Student: The target is a hemerythrin domain-containing protein from an Ignavibacteria bacterium, and the binder is a 64-residue miniprotein.

Target sequence: MTGTLTNLMKEHERALVQMTFLIDAASRIYKQGFSNEDMNVIRGSVDYIAADFHNHCENEERKIYPGLKSYVSDFSLQSFKDEHRQITQSLELLKQLMPGVNENPAYGGLALELKTKAREFAHLFSNHIQKENDCFYLMAKDILPQKTLTQIFKNWKQK

Starting design: MSIQKEFIAQALPGLFKKAAEKGIKPTKKDLDLAETLITKLKQGADFSELKEIYIKFRDSIRSQ

How does the binder sit?

Tutor: It uses its first and third helices. On the first, Phe7 lies against the target's Leu68, Val72, Cys135, Met139 and Ile143, while Glu6 hydrogen-bonds to the target's Ser73 and Ser76. On the third, Phe47 and Tyr54 rest on the target's Met139, Tyr54 hydrogen-bonds to its Asp142, and Lys51 forms a salt bridge with its Asp134. All the structures and binding effects here come from computation, not measurement.

Student: Compare the I3V+Q10K+K25E variant with the starting design: which binds more tightly?

Tutor: The variant is predicted to, and it becomes the best design so far. Near the start of the first helix, the smaller Val3 keeps the target's Ser76 and Phe80 and trades Cys135 for Lys131. Lys10 keeps the target's Ile143 but leaves Tyr71, and loop position 25 makes no lasting contact either way. These shifts don't clearly explain the gain.

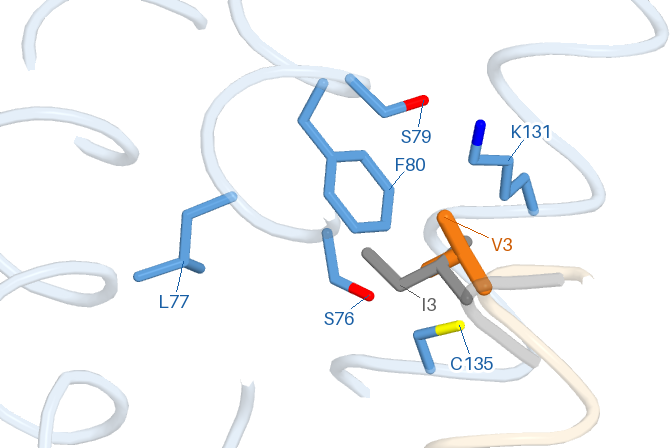
I3V beside the target's Ser76, Phe80, Lys131 and Cys135, with the old side chain gray, the new one orange and target residues blue. These views use one predicted model apiece and draw its polar contacts as dashes; the discussion ignores those that don't recur across predictions.

Student: Is binding preserved, improved or reduced following E6L+K18A?

Tutor: Reduced, by prediction. Glu6's hydrogen bonds to the target's Ser73 and Ser76 disappear, since leucine's side chain has no polar group. Ala18 likewise loses Lys18's hydrogen bonds to the target backbone at Lys141 and Leu144. The first helix gives up two polar anchors, and either loss could be responsible.

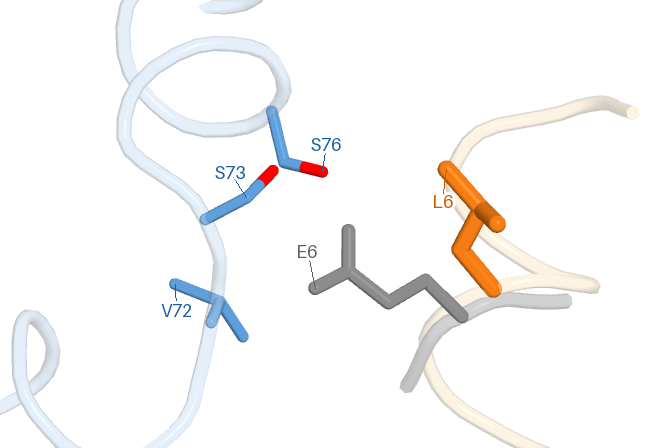
E6L with the target's Val72, Ser73 and Ser76.

Student: How would you describe the impact of Y54M+R58I?

Tutor: Strongly negative, most likely, and no reliable binding mode emerges. Methionine lacks the ring and hydroxyl with which Tyr54, on the third helix, engages the target's Met139 and Asp142. Removing Arg58 should ease repulsion from the target's Lys141, but any such relief seems insufficient.

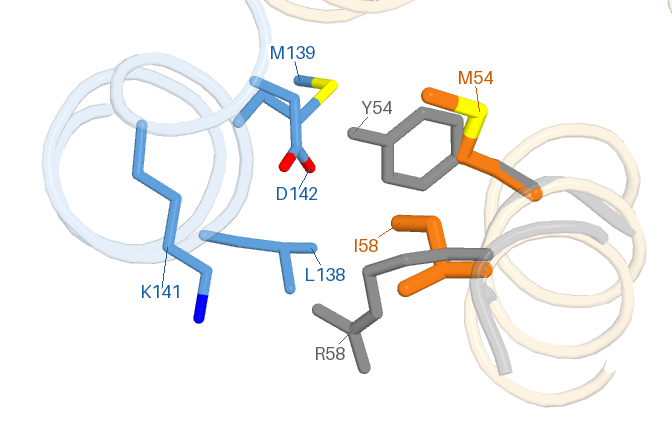
Y54M+R58I overlaid on the earlier pose, near the target's Leu138, Met139, Lys141 and Asp142.

Student: Were the binder to carry K10M+L15Y, how would it fare?

Tutor: Likely far worse than the best design so far. Met10 adds contact with the target's Tyr71, and Tyr15 gains a hydrogen bond to its Asp142, yet the binder's Lys18 loses its hydrogen bonds to the target backbone. Perhaps the bulky tyrosine displaces that end of the helix. New contacts can come at the expense of old ones.

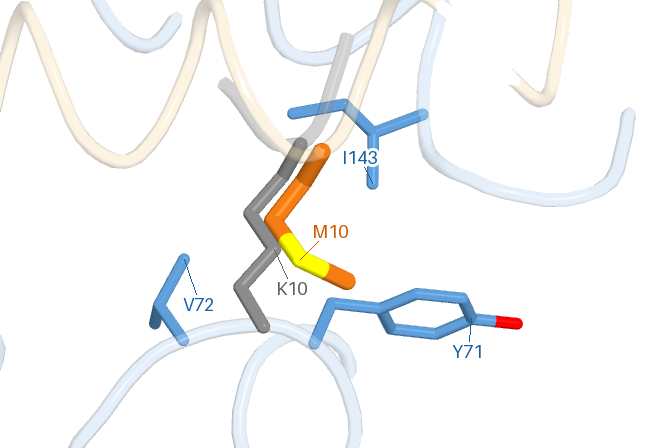
K10M with the target's Tyr71, Val72 and Ile143.

Student: True or false: the Q4R+K5D variant binds less tightly than the best design so far.

Tutor: False; it is predicted to bind more tightly, and both changes are kept. Like Gln4, Arg4 lies against the target's Lys131 and Cys135, but its long, positive side chain also forms a salt bridge with Asp134. The binder's Phe7 now reaches the target's Phe80 too. Position 5 has no persistent contact, so the salt bridge is a plausible cause, though it isn't tested alone.

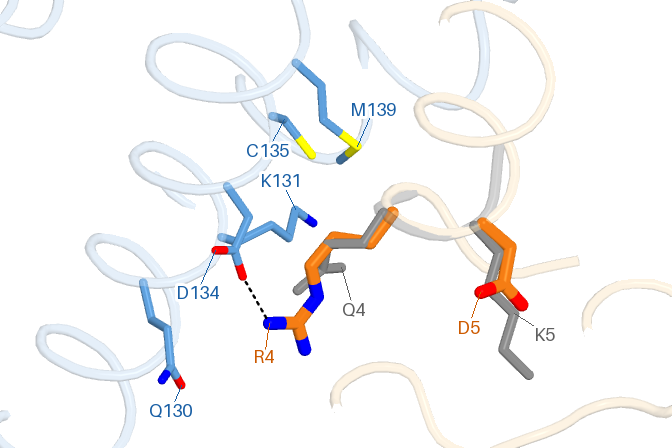
Q4R+K5D near the target's Lys131, Asp134 and Cys135.

Student: Which binds more tightly, the K10H+F47N variant or the best design so far?

Tutor: The best design so far, by a wide predicted margin; the variant has no dependable placement. Phe47, on the third helix, covers the target's Asp134 and Met139, and a small, polar asparagine would probably leave that methionine more exposed. Histidine also lacks the flexible chain that Lys10 lays against the target's Tyr71 and Ile143.

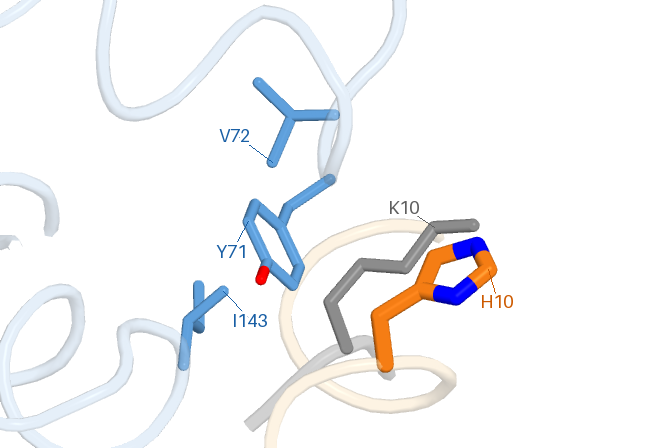
K10H overlaid on the earlier pose, with the target's Tyr71, Val72 and Ile143.

Student: Does V3P+E6V+G14A preserve, improve or reduce binding?

Tutor: It greatly reduces predicted binding. Val6 only grazes the target's Ser73 and Ser76, so Glu6's hydrogen bonds are lost again. Pro3 keeps the target's Ser76 and Phe80 but loses Lys131. Ala14, further along the first helix, gains contact with the target's Ile143, apparently without making up the difference.

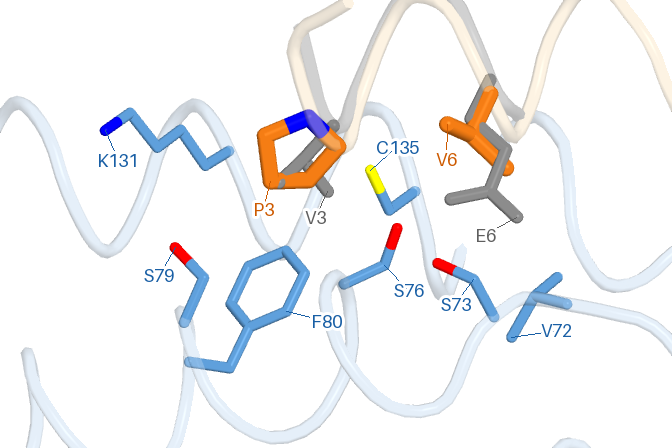
V3P+E6V beside the target's Val72, Ser73, Ser76, Phe80 and Lys131.

Student: What is the impact of D30E+D59K?

Tutor: Positive, most likely, and both changes carry forward. Neither position 30, on the second helix, nor position 59, on the third, contacts the target steadily before or after. Elsewhere, the binder's Lys10 gains a hydrogen bond to the target's Tyr71 backbone, and Ala11 meets its Met139. The effect may be indirect, through helix stability or overall charge.

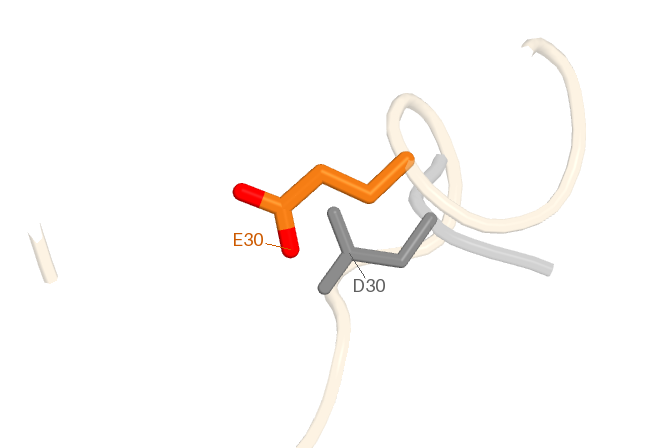
D30E, with no target residue near enough to be drawn.

Student: How would the binder fare with V3N+L15K?

Tutor: Likely much worse, with no trustworthy pose. Val3 sits against the target's Phe80, a nonpolar surface that asparagine should suit poorly. Lysine in place of Leu15 might seem a natural partner for the target's neighboring Asp142, but no such pairing can be confirmed here.

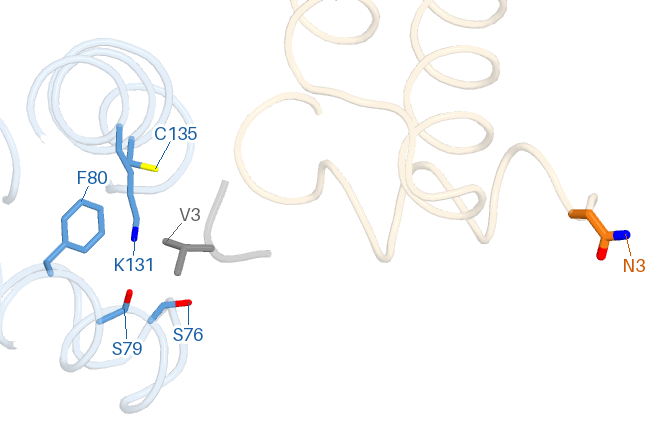
V3N overlaid on the earlier pose, with the target's Ser76, Phe80 and Lys131.

Student: True or false: R4F+F7V weakens binding.

Tutor: True, and severely in the prediction, which finds no convincing arrangement. Phe7 fills the hydrophobic patch formed by the target's Leu68, Val72, Phe80, Cys135, Phe136, Met139 and Ile143, and valine is probably too short to do so. Phenylalanine at position 4 also cannot keep Arg4's salt bridge to the target's Asp134.

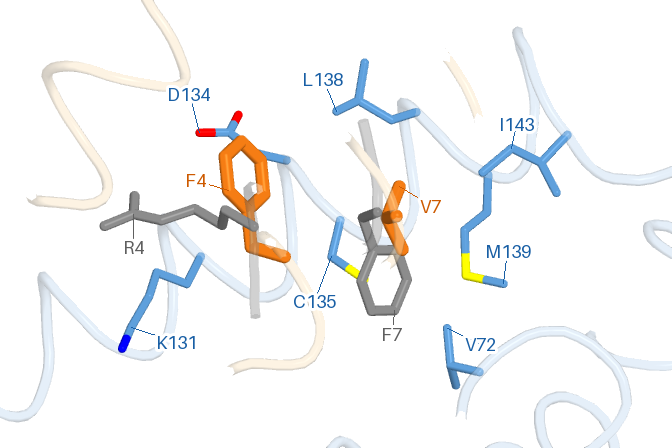
R4F+F7V near the target's Val72, Asp134, Cys135, Met139 and Ile143.

Student: Compare E6Y+K10F+A11W with the best design so far: which binds more tightly?

Tutor: The best design so far is predicted to, by a long way, and the variant's position is uncertain. Little Ala11 lies against the target's Met139 and Ile143, where tryptophan may not fit. The other new rings replace Glu6 and Lys10, which hydrogen-bond to the target's loop at Ser73 and Tyr71. Crowding and lost polar contacts could both contribute.

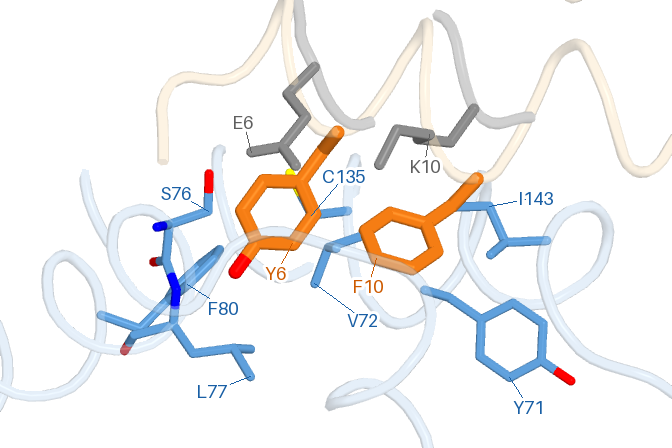
E6Y+K10F overlaid on the earlier pose, around the target's Tyr71, Val72, Ser76 and Ile143.

Student: Is binding preserved, improved or reduced after V3A+Y54S?

Tutor: Sharply reduced in the model, and the binder sits differently. Ala3 loses Val3's contacts with the target's Ser76, Phe80 and Lys131. Ser54 still hydrogen-bonds to the target's Asp142 but lacks Tyr54's packing against Leu138 and Met139. That suggests the hydrogen bond cannot hold the original pose once both side chains shrink.

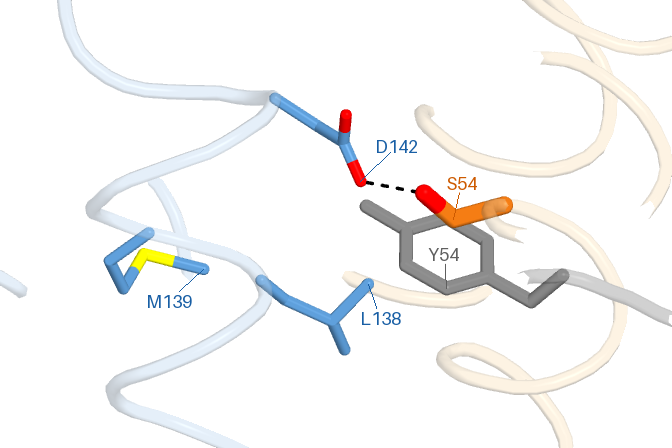
Y54S with the target's Leu138, Met139 and Asp142.

Student: How would you describe the effect of E6S+L15R+K51H?

Tutor: Very negative, most likely, with no well-defined complex. Serine can hydrogen-bond, but may be too short to reach the target's serines as Glu6 does. Histidine is mostly uncharged, a poor substitute for Lys51 opposite the target's Asp134. Arginine replaces Leu15 beside the target's Asp142, and the three effects can't be separated.

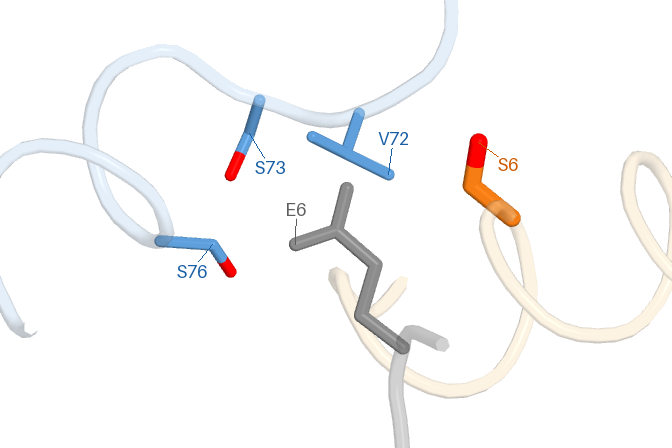
E6S overlaid on the earlier pose, with the target's Val72, Ser73 and Ser76.

Student: Were the binder to carry E6W+L15Y, how would it do?

Tutor: Likely far worse, and its placement is unresolved. Tryptophan cannot accept hydrogen bonds from the target's Ser73 and Ser76 as Glu6's carboxylate can. Tyr15 again adds bulk where leucine meets the target's Asp142; both variants carrying it fare poorly, though each has another change.

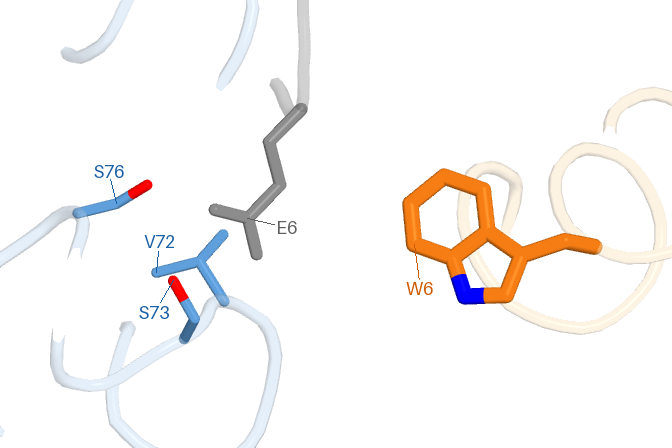
E6W overlaid on the earlier pose, beside the target's Val72, Ser73 and Ser76.

Student: True or false: the V3I+K10Q+E25K variant binds less tightly than the best design so far.

Tutor: True, according to the prediction. This reverses the first trial and agrees with it. Ile3 touches the target's Ser79 instead of Lys131, while Gln10 packs against the target's Tyr71 but loses Lys10's hydrogen bond to its backbone, which may matter. Position 25 still makes no lasting contact.

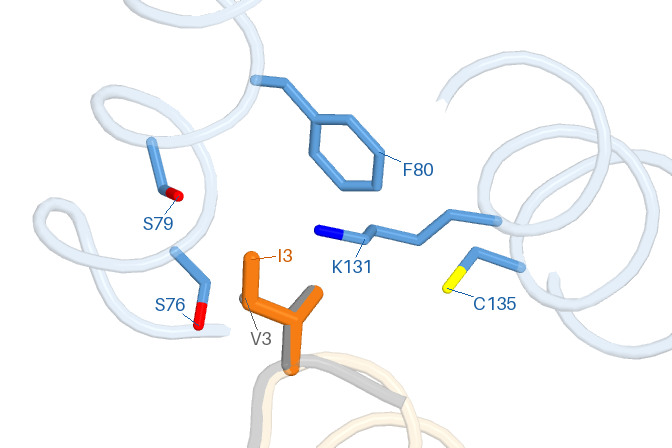
V3I with the target's Ser76, Ser79, Phe80 and Lys131.

Student: Which binds more tightly, V3L+K51R or the best design so far?

Tutor: The best design so far is expected to. Leu3 touches the same target residues as Val3, and Arg51 keeps the salt bridge to the target's Asp134, though without Lys51's packing against it. So small a difference doesn't fully explain the drop.

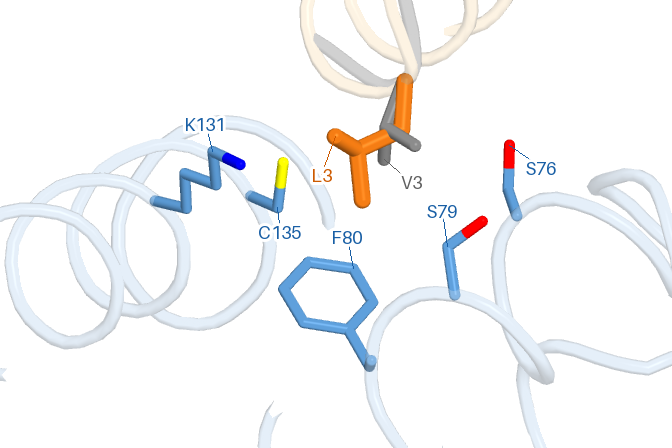
V3L with the target's Ser76, Phe80 and Lys131.

Student: Is binding preserved, improved or reduced following P13A+I55L+R62K?

Tutor: Improved, by prediction, so these changes are kept. Leu55 rests on the target's Leu138 as Ile55 does, and positions 13 and 62 have no steady contact before or after. The binder's Lys10 gains contact with the target's Val72. Alanine and leucine favor helices more than proline and isoleucine do, so steadier helices may be the reason.

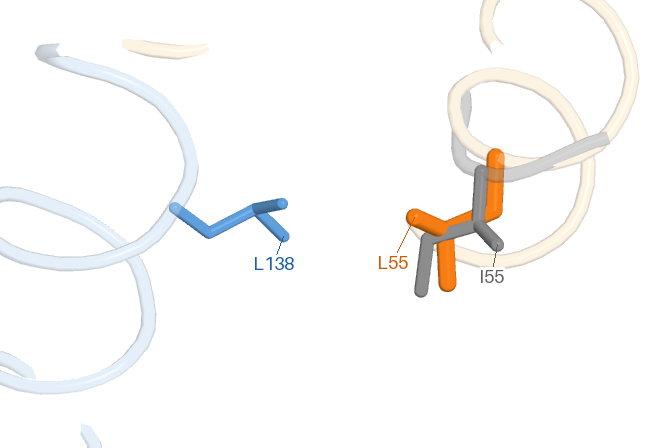
I55L with the target's Leu138.

Student: Which design is best overall?

Tutor: That last one, which carries I3V+Q4R+K5D+Q10K+P13A+K25E+D30E+I55L+D59K+R62K. It is predicted to bind far better than the starting design, with a confidently modelled interface.

Final design: MSVRDEFIAKALAGLFKKAAEKGIEPTKKELDLAETLITKLKQGADFSELKEIYLKFRKSIKSQ

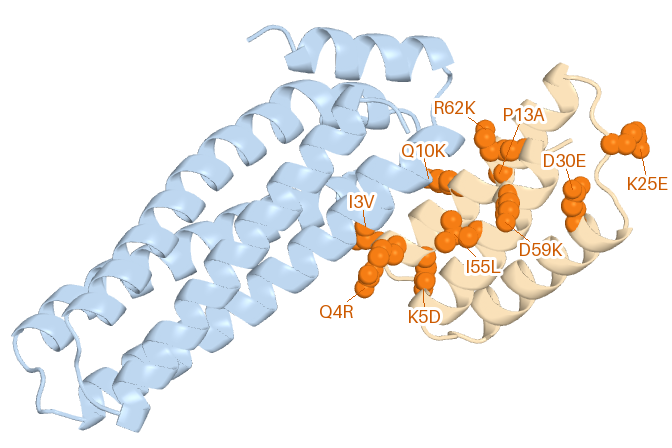
The whole final complex, with the target pale blue, the binder pale orange and side chains that differ from the start as orange spheres.

Student: So what does this target want from a binder?

Tutor: The predictions favor a hydrophobic center with polar anchors around it, although changes always come in groups, so each preference is an inference. The binder's Phe7 fills the target's nonpolar patch, Phe47 and Tyr54 bring aromatic rings to its Met139, and Leu55 covers its Leu138. Valine suits position 3, and position 11 appears to need a small side chain.

Around that center, they favor Glu6 for the target's Ser73 and Ser76, Arg4 and Lys51 for its Asp134, Tyr54's hydroxyl and Arg58 for its Asp142, and Lys10 and Lys18 for its backbone. Helix-friendly residues away from the interface may also help. They argue against replacing Glu6, shrinking the aromatic anchors, putting large rings at positions 10, 11 or 15, or swapping Leu15 for a positive residue just because an acid lies nearby.